How does a nanobody hold on to a surface where acidic side chains sit close to lysines, with small hydrophobic patches and exposed backbone in between? A charge that suits one neighbour may repel the next, and any polar group that becomes buried gives up its water. This is the problem posed by a site on an AMP-binding enzyme C-terminal domain-containing protein from Alkalibacillus.

Target sequence: MQQNEQLPETYQIESLITDHEQVVDAKVITIPHPEKGELIVAWVIANDSALTKEEIVKYCDRSNDISTPNYVLFTDEFPTTPSGKIQKIRLKEKALELINE

Starting nanobody: EVQVVESGGGLVQPGGSLRLSCAASGFSSSFSVFAIGWYRQAPGNQHERVAIINRKGTTAYPDSVKGRFTISRDNAKNTGYLQMNSLKSEDTAVYYCATDLRDRGGDSSSYWGQGTQVTVSS

In silico complex, binder last:
């Protein structure tokens, strides 16, 4: 199976967001929601401090093939383990703190 | 074994320029360099990202260096460069290069070099 053609939707959303000319990188995670099952959260490193979450959401809405993030959050870097692995679990924890407040 | 090697640090007068280089090697062919970032740390401070560039050439800088520092990369050589102009005493720090490696499945890892000292003497 060609993995690029059947990647999880979160990776597909990451790829779409990183196609935006003002986005350096994105990591997409899900967090649980009692009614909706899961919320989609995009963590974005942007090249322009004027880039808004609304612009990213509109950009994603132009693609009818994949889901649009429920939340967009901005950061300068992603957390890593000492060995260099990106820690999506830390991104989920931080998103829960920010969104549930 | 993944290696990240910085070079180009040194002593410079305020208003001067330096060019740092960062070379990444030793990763398997299933990975590619997605992003190259430069970070700096002065004694007593947390590290600060000063520049990052992705494989398509999209860059980001904090306000403290915007307009003075320029990141670029050579994808064929897996090498990144930081041109630092109009240097100030506040730019004195150890500069670290980090390379983000990504495979086709979306897995990514970031590897850091040993750092290179930049000293701007007033």
């Amino acid at each position: 199976m060609q993995q690029n053609e059947q990647l999880p939707e979160t990776y597909q959303i990451e790829s779409l967001i990183t196609d935006h000319e003002q986005v350096v990188d994105a990591k997409v995670i899900t967090i649980p929601h009692p009614e909706k099952g899961e919320l989609i959260v995009a963590w974005v490193i942007a090249n322009d401090s004027a880039l808004t979450k609304e612009e990213i959401v509109k950009y994603c809405d132009r693609s009818n093939d994949i889901s649009t993030p429920n939340y967009v959050l901005f950061t300068d870097e992603f957390p890593t383990t000492p060995s260099g692995k990106i820690q999506k679990i830390r991104l989920k924890e931080k998103a829960l703190e920010l969104i549930n407040e | 074994e993944v290696q990240v090697v910085e070079s180009g640090g040194g002593l410079v007068q305020p208003g001067g320029s330096l060019r740092l280089s960062c070379a990444a090697s030793g990763f398997s062919s299933s990975f590619s360099v997605f992003a190259i970032g430069w970070y700096r740390q002065a004694p007593g401070n947390q590290h600060e990202r000063v520049a990052i560039i992705n494989r398509k050439g999209t860059t980001a800088y904090p306000d403290s260096v915007k307009g003075r520092f320029t990141i670029s990369r050579d994808n064929a050589k897996n090498t990144g460069y930081l041109q630092m102009n109009s240097l100030k005493s506040e730019d004195t720090a150890v500069y670290y290069c980090a390379t983000d490696l990504r495979d086709r499945g979306g897995d990514s890892s970031s590897y850091w070099g040993q750092g290179t000292q930049v000293t701007v003497s007033s």

All structures and outcomes here come from computation, with nothing measured in an assay. Each mutant is built on and compared with the template, meaning the best design so far. Numbering is sequential along each chain, not by an antibody scheme, and residues are the nanobody's unless marked as the target's.

Problem: Would you expect the CDR3 mutant S110R to bind better or worse than the starting template?

Solution: Far better; predicted binding improves greatly. R110 keeps the serine's backbone hydrogen bond to target G84 and adds a salt bridge to target E77. Framework R49 also switches its salt bridge from target D76 to target E77. Better pairing of that glutamate's charge probably explains the gain. S110R enters the template.

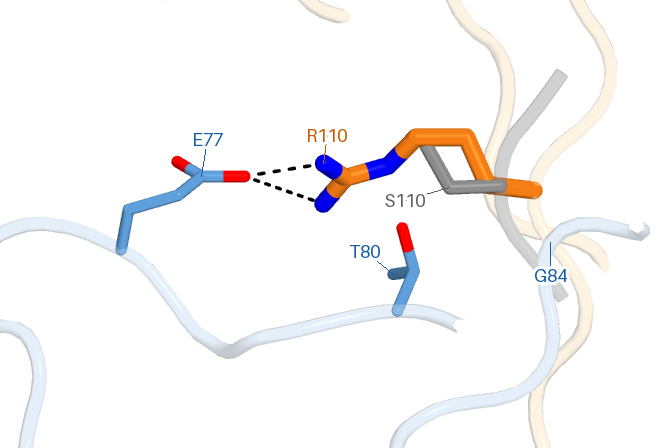
S110R, with the old side chain gray, the new one orange, and target E77, T80 and G84 blue. Dashes in these pictures mark polar contacts in a single prediction; the text follows the consensus of the predictions, so the two can differ.

Problem: Does the mutant S32I, G105Y, S109W gain or lose affinity?

Solution: It gains predicted affinity. In CDR3, W109 rests against target K85, which the serine only grazes, plausibly because a broad ring can cover the lysine's hydrocarbon stem. Y105 merely brushes target L7, and CDR1 position 32 has no lasting contact either way. No mutation is tested alone, and all three carry forward.

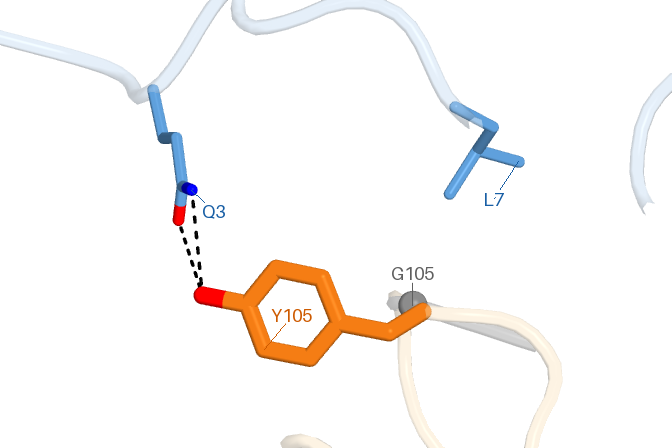
G105Y beside target Q3 and L7.

Problem: Do R102K, Y105F and R110T together improve or worsen binding?

Solution: They worsen it sharply in the model. K102 keeps the arginine's salt bridge to target D25, and position 105 remains peripheral. T110 retains the backbone bond but loses the salt bridge to target E77, as does R49. That loss is the likeliest cause, and the template stands.

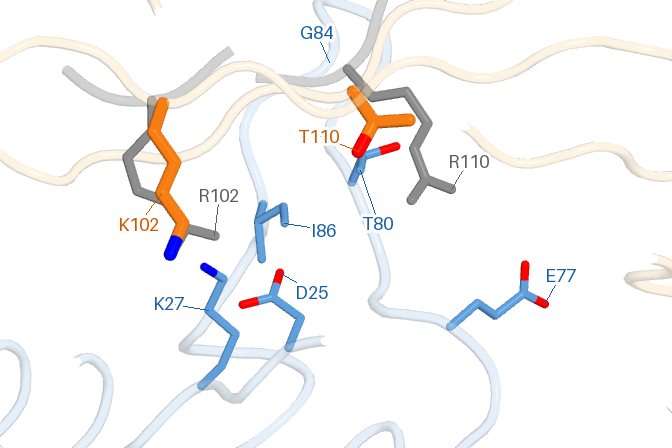
R102K and R110T with target D25, K27, E77 and G84.

Problem: How do D100I, Y105V and Y111H, all in CDR3, affect the bound state?

Solution: The modelled bound state is stabilised. D100I removes a negative charge near target D25, and V105 nestles against target L7, which the tyrosine only skims. Position 111 has no steady partner before or after. Less repulsion and a closer hydrophobic fit may both contribute. All three mutations join the template.

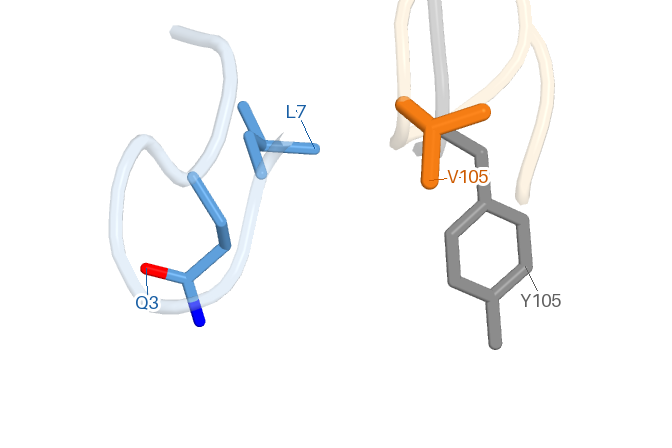
Y105V beside target Q3 and L7.

Problem: Does the mutant N54I, T59Q, R102E bind better or worse than the template?

Solution: Far worse; predicted binding drops steeply. The mutant cannot be placed reliably, so only the old contacts offer clues. In CDR2, N54 hydrogen-bonds to the backbone of target V23 and V24, which an isoleucine side chain cannot do, while T59 is marginal. R102E turns the partner of target D25 into a like charge. The template is retained.

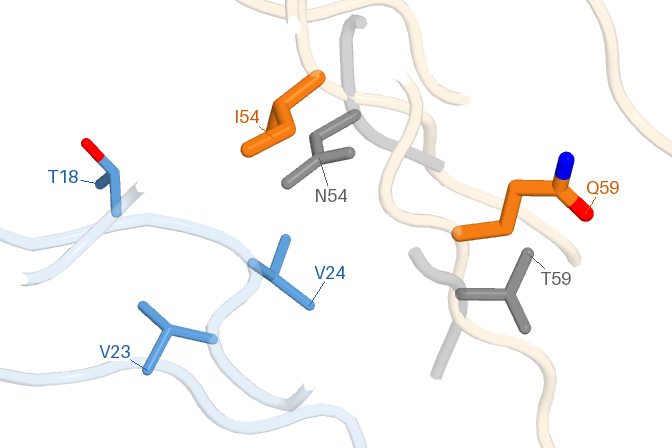
N54I and T59Q with target T18, V23 and V24.

Problem: Does K56R, in CDR2, gain or lose affinity?

Solution: Neither; predicted affinity is about conserved. Arginine keeps the hydrogen bond to the backbone of target T18 and still lies against target D19, but loses the lysine's salt bridge and hydrogen bond to that aspartate. This ion pair therefore seems dispensable. The template keeps K56.

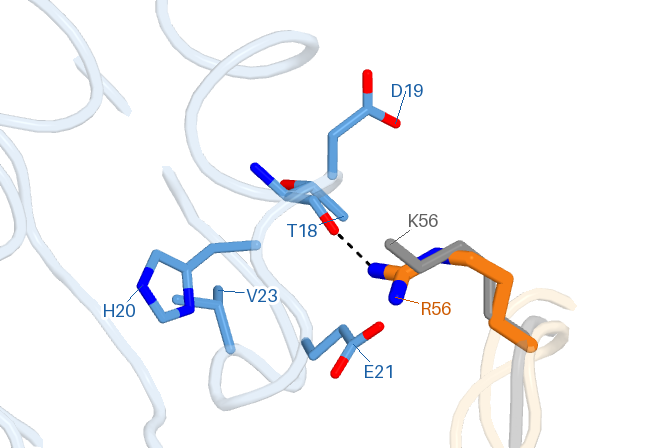
K56R beside target T18 and D19.

Problem: Can you tell whether F34P, T58I and G106S improve or worsen binding?

Solution: They are predicted to worsen it greatly. Proline gives up the contacts that F34, in CDR1, makes with target T18 and D25. In CDR2, I58 loses touch with target V23 and V24, and in CDR3, S106 lacks the glycine's backbone hydrogen bond to target K27. Any of these losses could matter, and no mutation is kept.

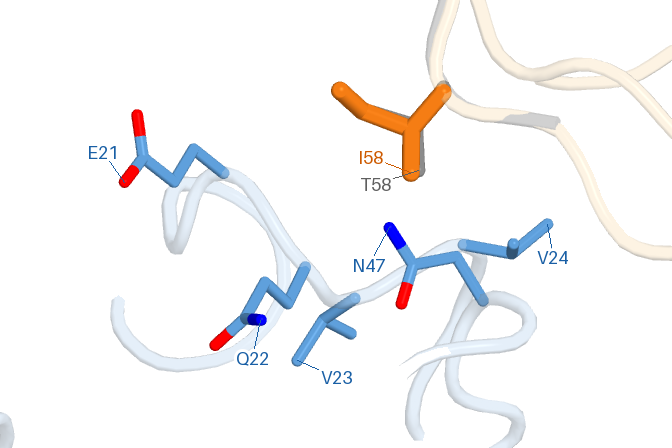
T58I among target E21, Q22, V23, V24 and N47.

Problem: How would you characterise the impact of T58V on the bound state?

Solution: The computed bound state is essentially unaltered. Valine loses the threonine's hydrogen bond to the backbone of target E21 but preserves its fit against target Q22, V23, V24 and N47. The small, branched shape apparently matters more than the hydroxyl. T58 stays.

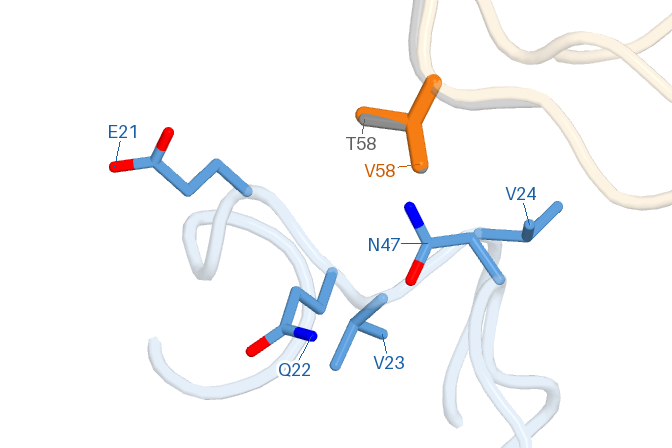
T58V among target E21, Q22, V23, V24 and N47.

Problem: If you ordered the mutant V105Y, W109Y, R110L, would you expect better or worse binding?

Solution: Worse; predicted binding drops. L110 still meets target T80 and G84 but cannot form the salt bridge to target E77. Y109 keeps target K85 while losing target G84, and Y105 only grazes target L7. Lost charge pairing and looser packing may share the blame. The template is unchanged.

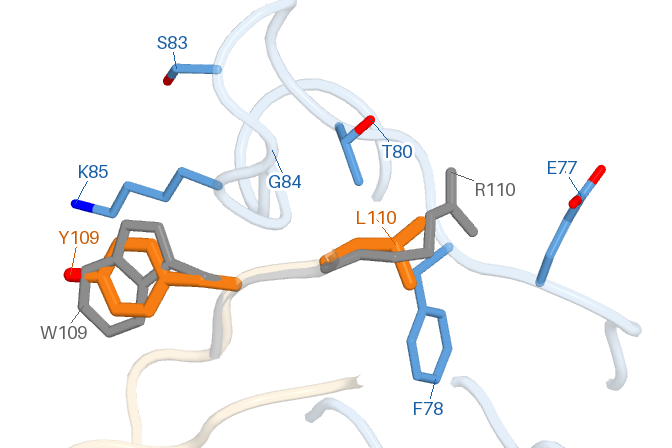
R110L and W109Y with target E77, T80, G84 and K85.

Problem: Is affinity gained or lost with A60S, R102Y and R110H?

Solution: Much predicted affinity is lost. Y102 trades the salt bridge with target D25 for hydrogen bonds to target D25 and K27, and H110 loses the bridge to target E77. In CDR2, S60 adds a hydrogen bond to the backbone of target A46. These new bonds appear to be poor substitutes for the arginines' ion pairs, and the template stands.

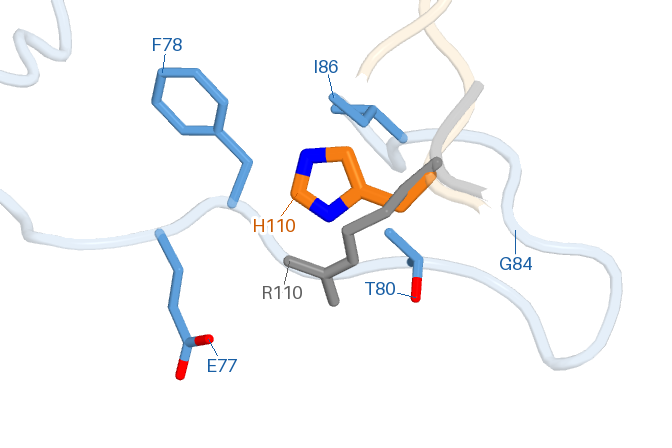
R110H beside target E77, T80, G84 and I86.

Problem: Does G106Y improve or worsen binding?

Solution: It worsens modelled binding. The ring reaches target L7 and Y11, but V105 and D107 lose their own packing against those residues, and the backbone hydrogen bond to target K27 disappears. Tyrosine seems to displace its neighbours from a loop arrangement that glycine allows. G106 stays.

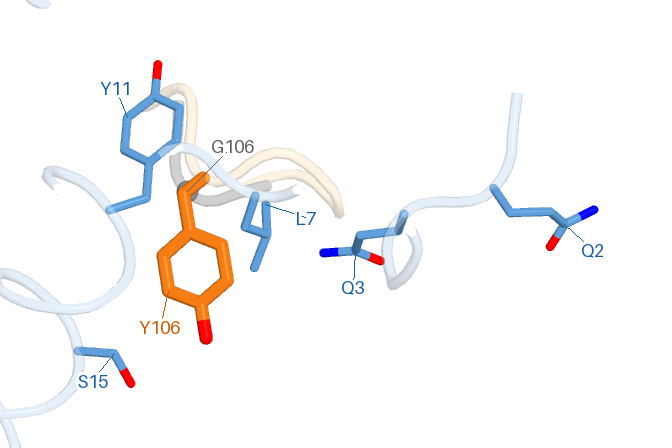
G106Y beside target L7 and Y11.

Problem: What do T58F, A60F and R110K do to the bound state?

Solution: The predicted bound state is strongly destabilised. F58 contacts only target E21, F60 spreads across target Q22, V24 and N47, and N54 loses its hold on target V24, all suggesting a crowded CDR2. K110, though positive, does not reproduce the salt bridge to target E77. None carries forward.

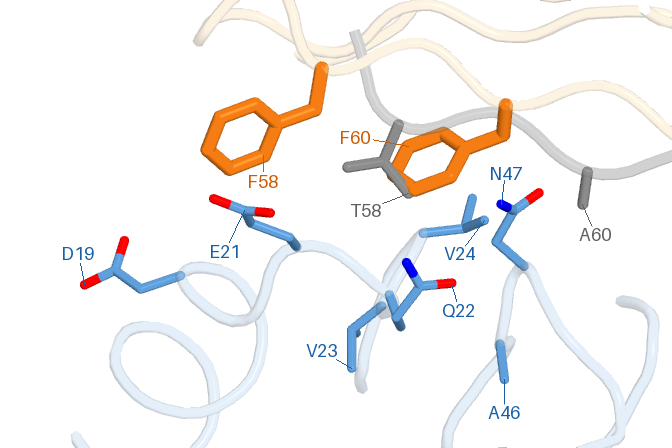
T58F and A60F with target E21, Q22, V24 and N47.

Problem: Should the mutant K56H, R102D, W109E bind better or worse than the template?

Solution: Worse; computed binding drops. H56 loses the lysine's bonds to target T18 and D19, and E109 makes only glancing contact with target G84 and K85. D102 pairs with target K27 instead of target D25, which may soften the cost of reversing its charge. The template is retained.

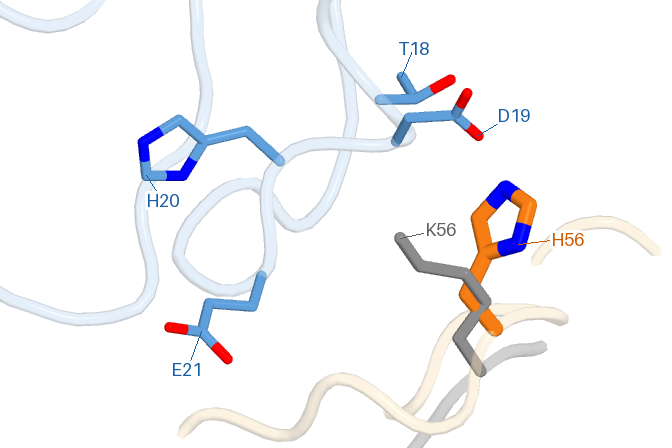
K56H beside target T18 and D19.

Problem: Does the combination F34L, T58S, W109A gain or lose affinity?

Solution: It loses a great deal of predicted affinity, and the nanobody shifts on the target. L34 keeps the phenylalanine's partners, but S58 loses the threonine's snug fit, A109 no longer reaches target K85, and N54 loses its hydrogen bond to target V24. The smaller side chains probably anchor the loops less well. None is adopted.

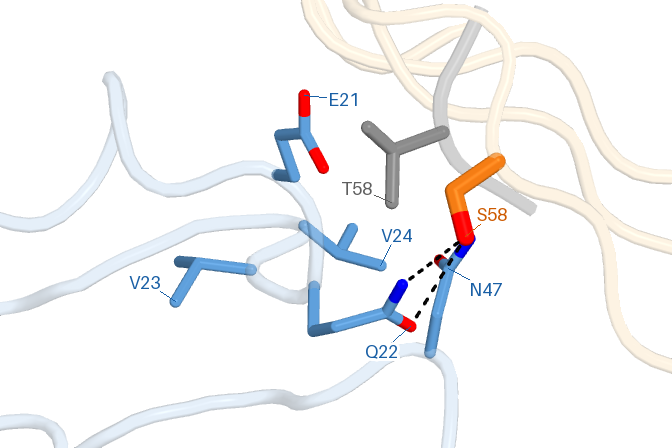
T58S with target Q22, V24 and N47.

Problem: Does I52D, in CDR2, improve or worsen binding?

Solution: It worsens predicted binding severely. Isoleucine sits against target V24, whereas aspartate hardly engages it, and N54 also loses its hydrogen bond to that valine's backbone. A carboxylate is costly to strip of water and probably gets little back from this hydrophobic patch. I52 stays.

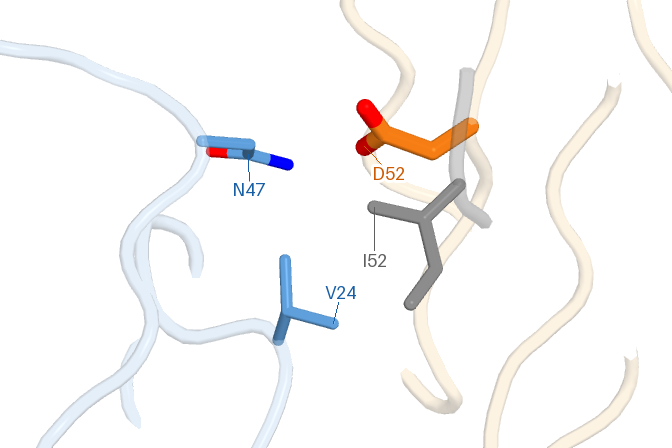
I52D beside target V24 and N47.

Problem: How does the bound state respond to F34L, T58A and W109R?

Solution: It is greatly destabilised in the model. L34 and R109 retain their predecessors' partners, but A58 has only a backbone hydrogen bond to target N47. N54 loses its bond to target V24, and R102 its bridge to target D25. Lost bulk at position 58 is a plausible cause, though it is not isolated. The template stands.

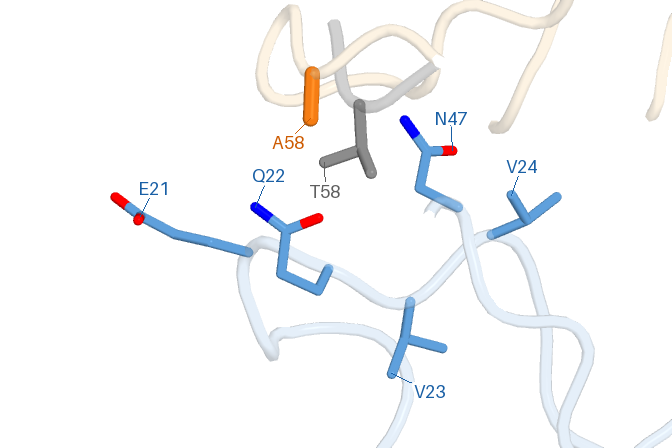
T58A among target E21, Q22, V23, V24 and N47.

Problem: Does the mutant I52M, W109Q, R110H bind better or worse?

Solution: Worse; predicted binding falls. M52 keeps contact with target V24 and adds target I45, but Q109 loses target K85. H110 gives up the salt bridge to target E77, and S108 its backbone bond to target I86. The CDR3 losses probably outweigh the added contacts, and the mutations are not kept.

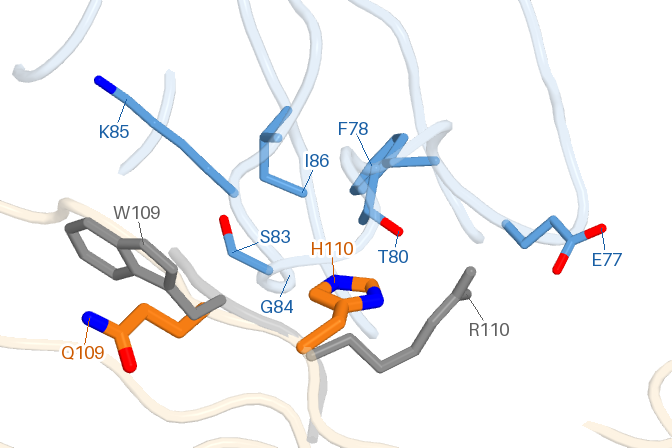
R110H and W109Q with target E77, G84, K85 and I86.

The best design of the series carries S32I, D100I, G105V, S109W, S110R and Y111H. It has a confidently modelled interface and is predicted to bind far better than the start.

Its sequence: EVQVVESGGGLVQPGGSLRLSCAASGFSSSFIVFAIGWYRQAPGNQHERVAIINRKGTTAYPDSVKGRFTISRDNAKNTGYLQMNSLKSEDTAVYYCATILRDRVGDSWRHWGQGTQVTVSS

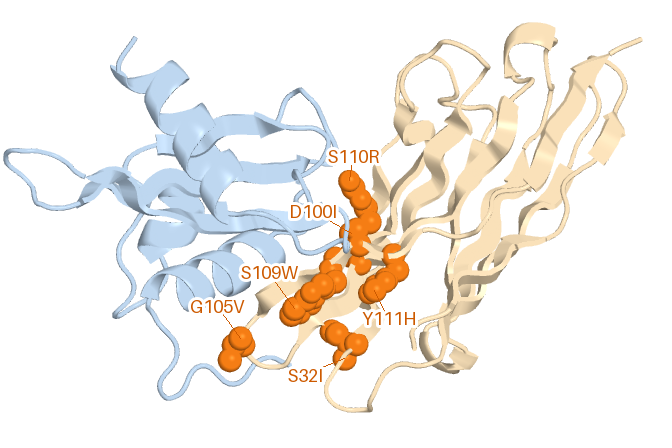
The whole final complex, with the target pale blue, the nanobody pale orange and the side chains that differ from the start as orange spheres.

In CDR3, the predictions favor arginine at 110, facing target E77; no other residue tried there makes that salt bridge. They also favor glycine at 106, in a loop whose backbone bonds to target K27, G84 and I86. Support for R102 at target D25, an uncharged residue at 100, V105 at target L7 and W109 at target K85 is less direct, since it comes from combined mutations.

Around target V24, the predictions favor a hydrophobic residue at 52 and a small, branched threonine or valine at 58, probably with N54 bonding to the target backbone. Lysine or arginine serves at 56, while F34 covers target T18 and D25, and framework H47 and R49 engage target E77 and D76. The clearest things to avoid are aspartate at 52 and tyrosine at 106. The combined mutants also argue against enlarging or shrinking residue 58, or giving up either R102 or R110.